# Editing a minibinder against an ABM domain-containing protein

The target is an ABM domain-containing protein from Thermodesulfobacteriota.

Target sequence: MYISVIKIYPPPGCEKAVIDILDTLKGPVAASTDSLGCTVALEGDERSEGKAVCYTERWRTREALDGHLRSPLYGRLLEAMECSCKEPEVEFYEATDVGGLELVEKARTTKKPAPGEIQERGKV

Starting binder sequence: MSREEMKRMLREIMEEARRAGIRLQEEVERGEAEQSEEWRAAFRELASIYRRAWRMLKAVEAQ

Modelled complex:
């Protein structure tokens, strides 16, 4: 799976405008071949002047990601990045599925080896 | 123009661009405008003005 993470930093107070622009991508991205969808979220703490708008996409294949990067639809995302008052952050990840809730359950129930754990060397 | 006057002017440009961007979105929320291609281009230009003034301000502050 391939994950795109983009952070845009609009002028303070203008975050809604950028969120709304990015929201227009949700339908077309969801309809794209090998898309797993996208999300838009406001990010930042109370001490931050101006908040980041975080936009993520998920793609099943590298070919689908690369095709999207070349598409006119991606041009609208590039235009949204131009609304950033500082350098937008653009990151791409290749992700491997490592499990769901069972991973958490396994990690929380894995017995920690006891100090001096004894293994029977010569079983009877 | 003094360094402090230049910084003040750049901050004023940033504030005006920011307020204009807010007003553009308020018109959309009131149903008086739509986020058309023309609207998006205007908003993008205001953000560019803000960004350019901010970059100049940082350059002046680094002197």
């Amino acid at each position: 799976m391939y994950i795109s993470v983009i952070k845009i930093y609009p002028p303070p107070g203008c975050e809604k405008a950028v969120i709304d622009i990015l929201d227009t991508l949700k339908g077309p991205v969801a309809a794209s071949t090998d898309s797993l969808g996208c999300t838009v979220a406001l990010e930042g703490d109370e001490r931050s002047e101006g908040k980041a708008v975080c936009y993520t996409e998920r793609w099943r294949t590298r070919e689908a990601l690369d095709g999207h990067l070349r598409s006119p639809l991606y041009g609208r995302l590039l235009e949204a990045m131009e609304c950033s008052c500082k350098e937008p952050e653009v990151e791409f990840y290749e992700a491997t599925d490592v499990g769901g809730l069972e991973l958490v359950e396994k990690a929380r129930t894995t017995k920690k080896p006891a100090p001096g754990e004894i293994q029977e060397r010569g079983k009877v | 123009m003094s360094r402090e006057e230049m910084k003040r002017m750049l901050r004023e440009i940033m504030e005006e661009a920011r307020r204009a961007g807010i007003r553009l979105q308020e018109e959309v929320e009131r149903g008086e405008a739509e986020q058309s291609e023309e609207w998006r281009a205007a908003f993008r230009e205001l953000a560019s003005i803000y960004r350019r003034a901010w970059r100049m301000l940082k350059a002046v502050e680094a002197q």

All structures and binding outcomes here are computed, and none has been tested by experiment.

## Arg18→Pro, Glu29→Ser and Tyr50→Trp

These binder edits are predicted to weaken binding greatly relative to the starting design, the initial incumbent. No reliable complex emerges. In the incumbent, Arg18 in the first helix hydrogen-bonds to the backbone of target Pro12, while Tyr50 in the second packs against target Pro11, Pro12 and Cys85. Glu29 only grazes the target. Proline cannot donate that bond and may distort the helix.

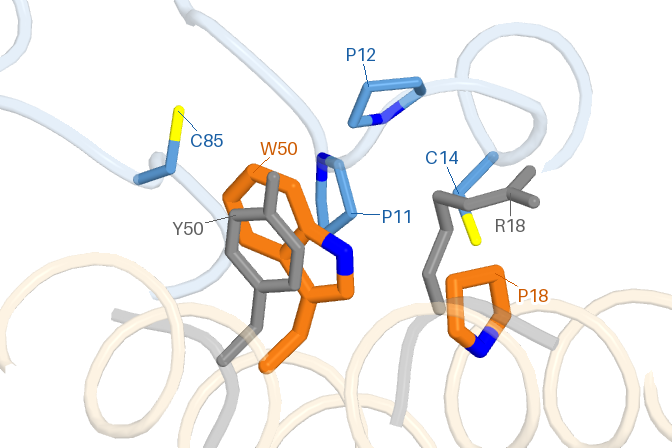
Tyr50→Trp and Arg18→Pro near target Pro11, Pro12 and Cys85, with old side chains gray, new ones orange and target residues blue. Throughout, dashed lines are the polar contacts of just the one model drawn; the text goes by what most predictions agree on, which may be fewer bonds.

## Arg40→Leu and Tyr50→Ile

This variant is also predicted to bind far more weakly, and its placement is uncertain. Leucine removes the positive charge that Arg40, in the second helix, holds near target Arg76. Any benefit may be outweighed by losing Arg40's packing on target Ile21 or Tyr50's broad ring.

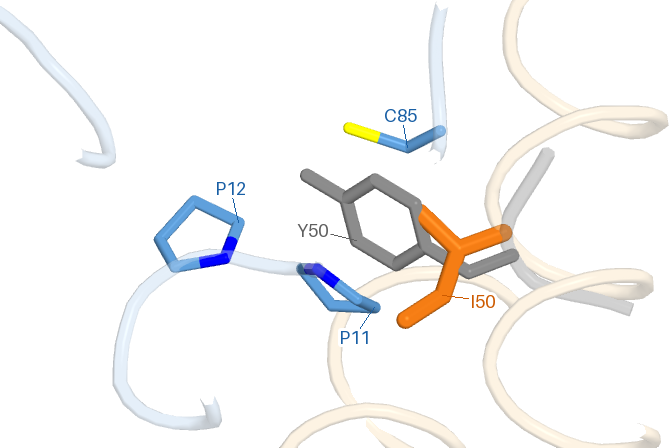
Tyr50→Ile, laid onto the incumbent's pose, beside target Pro11, Pro12 and Cys85.

## Gly21→Ile, Gln35→Tyr and Arg40→Tyr

Predicted binding falls sharply. Yet the new isoleucine packs on target Cys14, Tyr35 in the binder's loop reaches target Asp20 and Thr24, and Tyr40 lies against target Ile21 and Arg76. Meanwhile, binder Ile22 loses target Gly13, and binder Phe43 trades target Cys14 and Val18 for Ile21. The added bulk may shift how the helices sit.

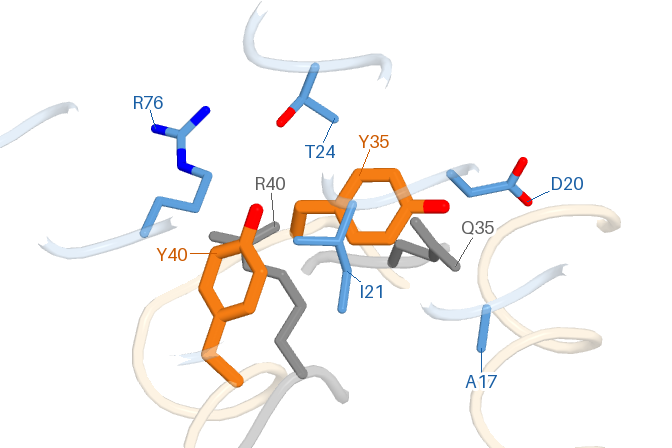
Arg40→Tyr and Gln35→Tyr near target Asp20, Ile21, Thr24 and Arg76.

## Arg18→Glu, Arg40→Leu and Arg51→Asp

Together these edits are predicted to weaken binding severely, leaving no dependable pose. The incumbent's Arg51, in the second helix, hydrogen-bonds to the backbone of target Glu82 and Ser84. Acidic side chains at 18 and 51 cannot donate to backbone carbonyls as arginine can, which plausibly frees both helices.

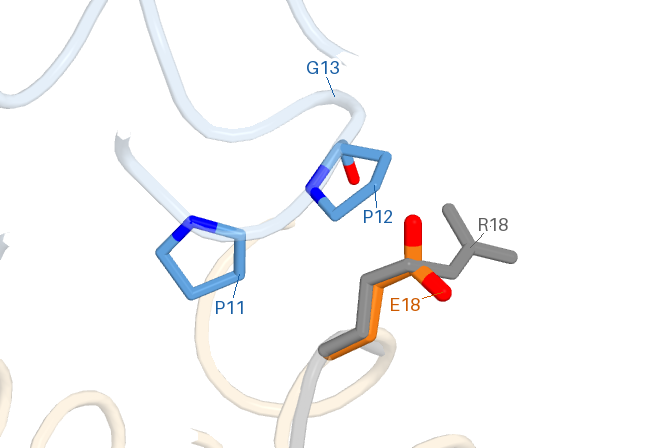
Arg18→Glu, laid onto the incumbent's pose, beside target Pro11, Pro12 and Gly13.

## Arg18→Gln and Gln25→Asn

The pair is predicted to weaken binding. Gln18 preserves both the packing and the hydrogen bond at target Pro12. Further along the first helix, the shorter Asn25 still touches target Ala17 but loses the hydrogen bond to target Asp20, a possible source of the decline.

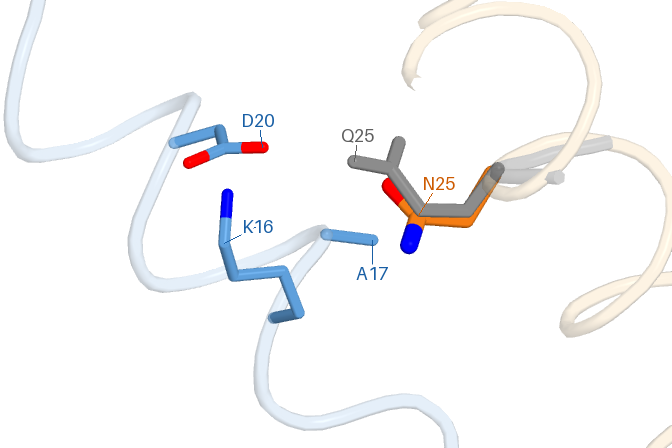
Gln25→Asn beside target Lys16, Ala17 and Asp20.

## Arg40→Asn, Tyr50→Pro and Arg51→His

Binding is predicted to be much weaker, with no trustworthy arrangement of the chains. Proline removes Tyr50's ring and probably disrupts the second helix, while histidine may be too short to reach Arg51's backbone partners.

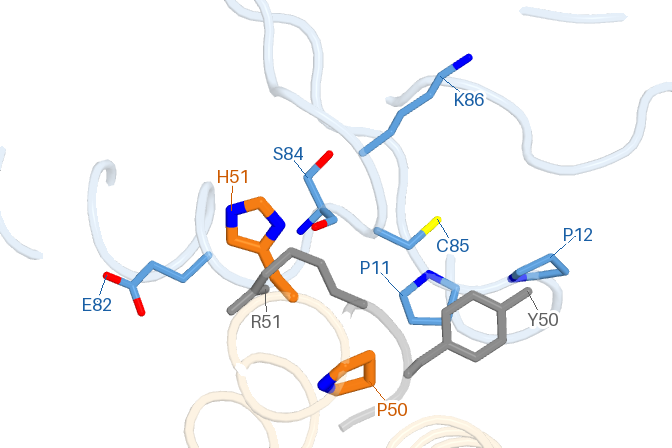
Arg51→His and Tyr50→Pro near target Pro11, Pro12, Glu82, Ser84 and Cys85.

## Arg18→Gln, Ile22→Val and Gln25→Ala

This combination is predicted to weaken binding. Gln18 and Val22 keep their contacts with target Pro12 and Gly13, but Ala25 loses target Asp20 and scarcely reaches Ala17. A new salt bridge from binder Arg55 to target Glu87 apparently cannot compensate.

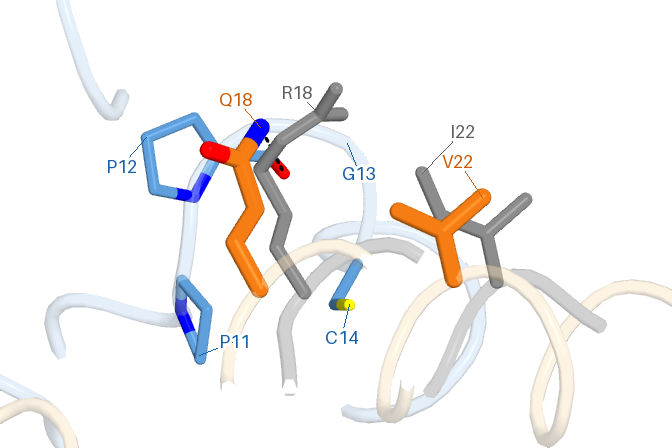
Arg18→Gln and Ile22→Val beside target Pro11, Pro12, Gly13 and Cys14.

## Gly21→Met, Gln25→Phe and Trp54→Tyr

These edits are predicted to strengthen binding, and the variant becomes the incumbent. Where glycine offered almost nothing, flexible Met21 packs on target Pro11 and Cys14. Phe25 gives up a hydrogen bond but spreads across target Lys16, Ala17 and Asp20. Tyr54, in the second helix, only brushes target Lys86, on which tryptophan packed, so the gain probably comes from the first helix.

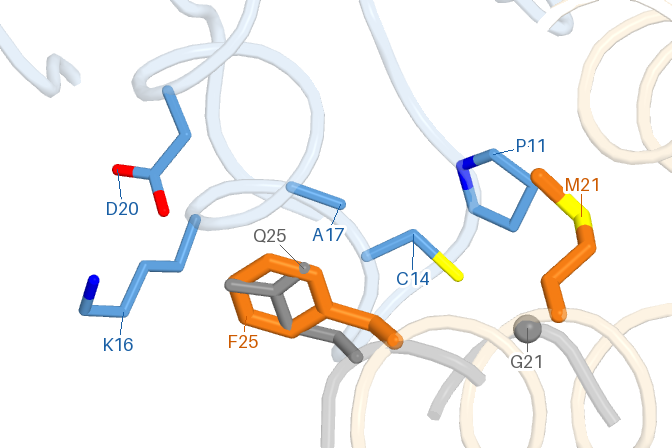
Gln25→Phe and Gly21→Met against target Pro11, Cys14, Lys16, Ala17 and Asp20.

## Phe25→Tyr, Tyr50→Leu and Lys58→Glu

The variant is predicted to bind more weakly than the new incumbent. Tyr25 keeps the ring's packing and adds a hydrogen bond to target Asp20. Leu50, however, retains target Pro11 while losing Cys85, suggesting that a ring spans those two loop residues better. Position 58 makes no lasting contact either way.

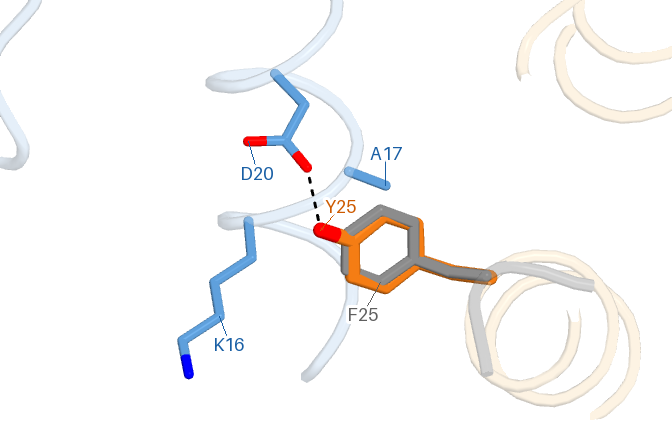
Phe25→Tyr beside target Lys16, Ala17 and Asp20.

## Phe25→His, Glu37→Asp and Tyr54→Trp

Predicted binding strengthens, and all three edits carry forward. His25 combines packing on target Lys16 and Ala17 with a hydrogen bond to Asp20. The restored, larger Trp54 rests on target Cys85 and Lys86. Either could account for the gain, while position 37 has no steady partner.

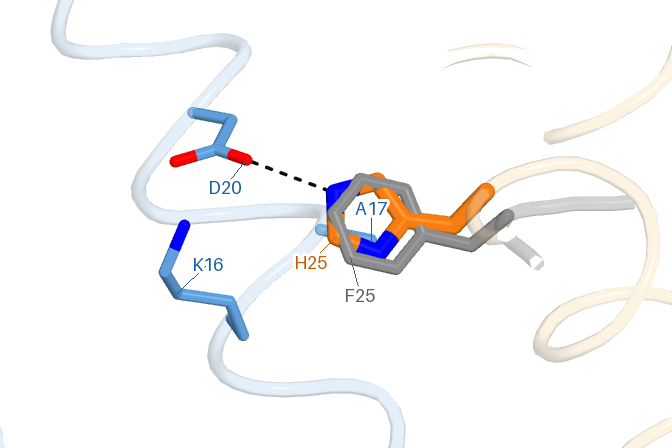
Phe25→His beside target Lys16, Ala17 and Asp20.

## Arg44→Glu and Trp54→Gln

These edits leave predicted binding about the same, and the incumbent stays. Glu44, in the second helix, replaces a salt bridge to target Glu79 with like charge near Glu79 and Glu82. Gln54 loses most of tryptophan's packing. Although binder Arg40 regains contact with target Ile21, the contacts do not readily explain this tolerance.

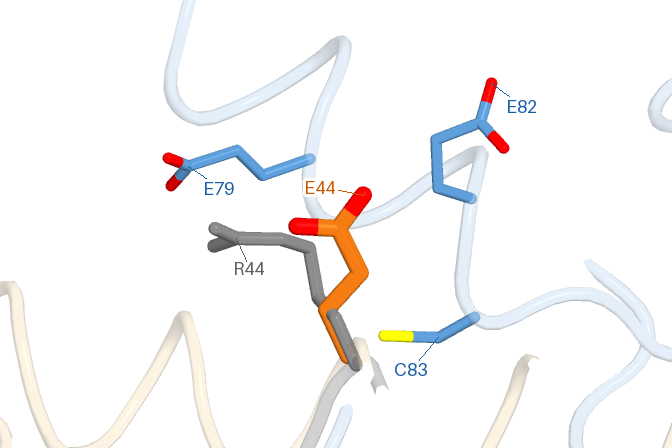
Arg44→Glu near target Glu79, Glu82 and Cys83.

## Phe43→Ile, Ala47→Trp and Arg51→Met

A large loss of binding is predicted, and no convincing complex forms. In the incumbent's second helix, Phe43 covers target Ala17, Ile21 and Cys83, and Ala47 sits against Cys83. Tryptophan may not fit there, isoleucine offers less surface than phenylalanine, and methionine cannot replace Arg51's hydrogen bond.

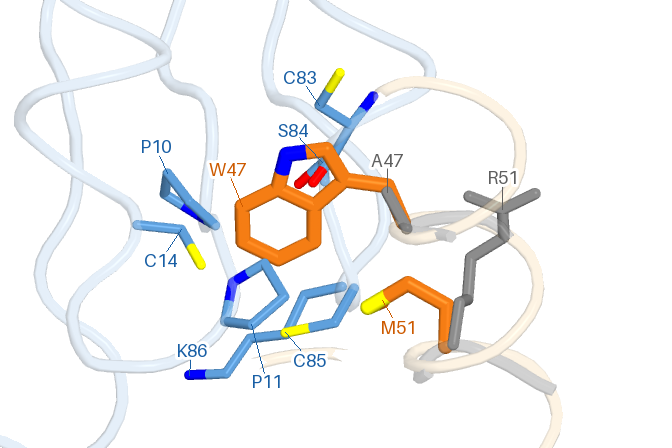
Ala47→Trp and Arg51→Met, laid onto the incumbent's pose, near target Pro11, Cys83, Ser84 and Cys85.

## Arg18→Ser and Ala47→Met

The pair is predicted to weaken binding greatly. Short Ser18 loses the hydrogen bond and firm packing at target Pro12. Met47 extends beyond target Cys83 to Pro11, Ser84 and Cys85, but its wider reach may reflect crowding, since binder Arg44 stops packing on target Glu82.

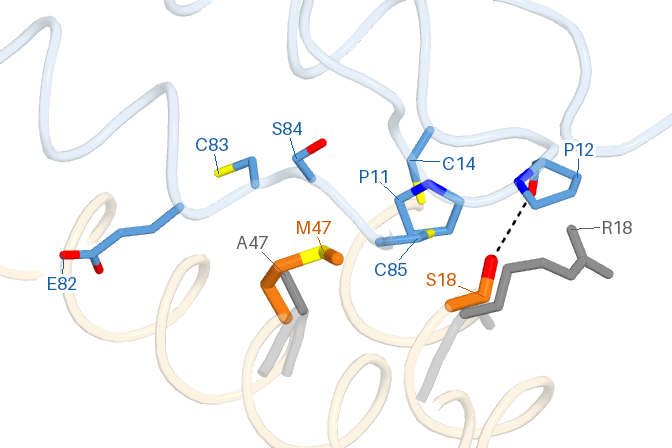
Ala47→Met and Arg18→Ser near target Pro11, Pro12, Cys83, Ser84 and Cys85.

## Arg44→His and Ala47→Phe

Again, predicted binding is far weaker. His44 exchanges the salt bridge to target Glu79 for a hydrogen bond to Glu82. Phe47 touches target Pro11 and the stretch from Glu82 to Cys85, while binder Arg51 loses its packing on Cys85. Since the salt bridge was dispensable in the Glu44 variant, bulk at 47 is the likelier cause.

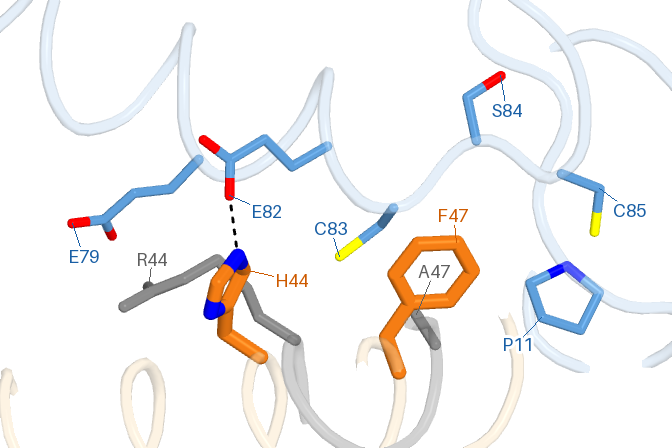
Ala47→Phe and Arg44→His near target Pro11, Glu79, Glu82, Cys83 and Cys85.

## His25→Lys and Glu45→Lys

These edits are predicted to weaken binding. Lysine might seem suited to target Asp20, but Lys25 forms no salt bridge and keeps only target Ala17, losing histidine's hydrogen bond and its packing on Lys16. Position 45 has no stable contact before or after.

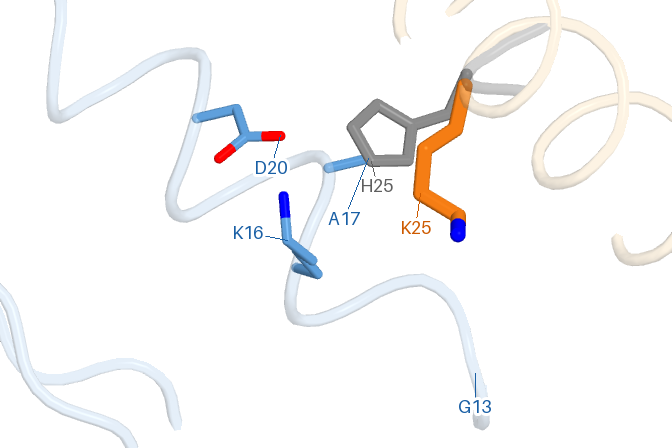
His25→Lys near target Gly13, Lys16, Ala17 and Asp20.

## Phe43→Met, Ala47→Gly and Arg51→Gln

The variant is predicted to bind much more weakly. Met43 and Gly47 only skim the surface around target Cys83, and glycine may also loosen the helix. Gln51 still packs on target Cys85, with its backbone hydrogen bond now to Ser84 instead of Glu82. The thinner central packing may explain the drop.

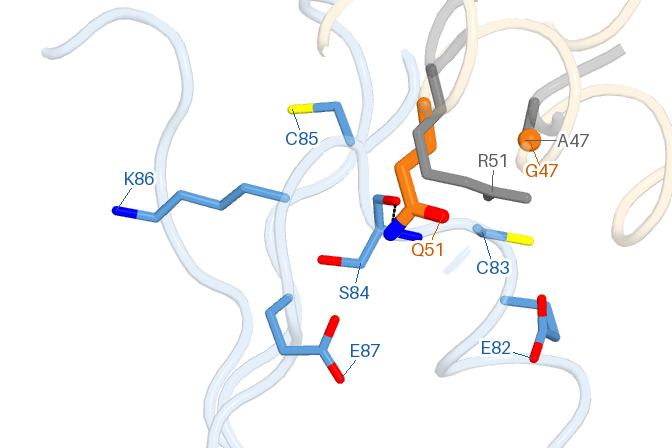
Arg51→Gln and Ala47→Gly beside target Glu82, Cys83, Ser84 and Cys85.

## Gln35→Leu and Ser48→Arg

This pair is predicted to strengthen binding, and both edits are kept. Arg48, in the second helix, forms a salt bridge with target Glu82, where serine had no steady contact. Leu35 packs on target Asp20 instead of Ile21, and binder Glu29 no longer sits near Asp20's like charge. Better charge matching may underlie the gain.

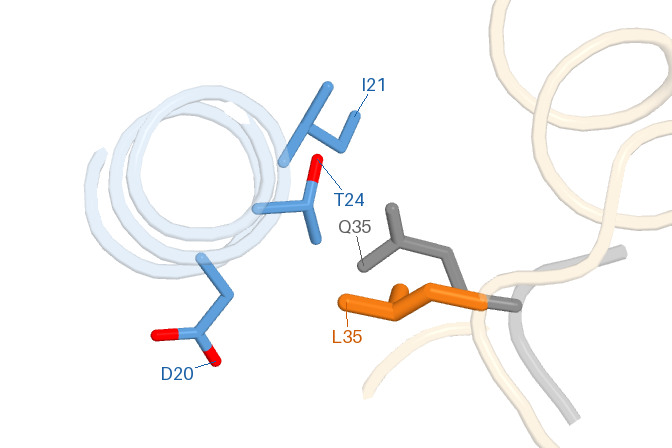
Gln35→Leu near target Asp20, Ile21 and Thr24.

## The final design

The last incumbent is the best overall and is predicted to bind far more strongly than the start, with a confidently modelled interface. It carries Gly21→Met, Gln25→His, Gln35→Leu, Glu37→Asp and Ser48→Arg.

Final binder sequence: MSREEMKRMLREIMEEARRAMIRLHEEVERGEAELSDEWRAAFRELARIYRRAWRMLKAVEAQ

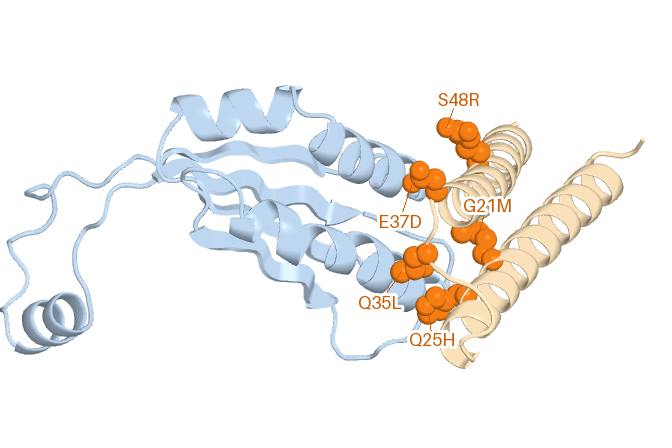
The final complex, with the target pale blue, the binder pale orange and side chains that differ from the start as orange spheres.

## What this target wants from a binder

Every variant combines edits, so preferences at single positions are inferences. At the center, the predictions favor aromatic Phe43 over target Ala17, Ile21 and Cys83, small Ala47 against Cys83, and Tyr50 spanning Pro11 and Cys85. On either side, they favor long hydrogen-bond donors, Arg18 and Arg51, reaching the target backbone at Pro12, Glu82 and Ser84.

The favored additions are flexible, nonpolar Met21 against target Pro11 and Cys14, a compact polar ring in His25 that both packs and bonds to Asp20, and Arg48 opposite Glu82, accompanied by Leu35 in the loop. Binder positions 44 and 54 appear more tolerant.

The predictions argue against bulk or glycine at binder position 47, proline within the helices, acidic residues at 18 and 51, and giving up the rings at 25, 43 or 50.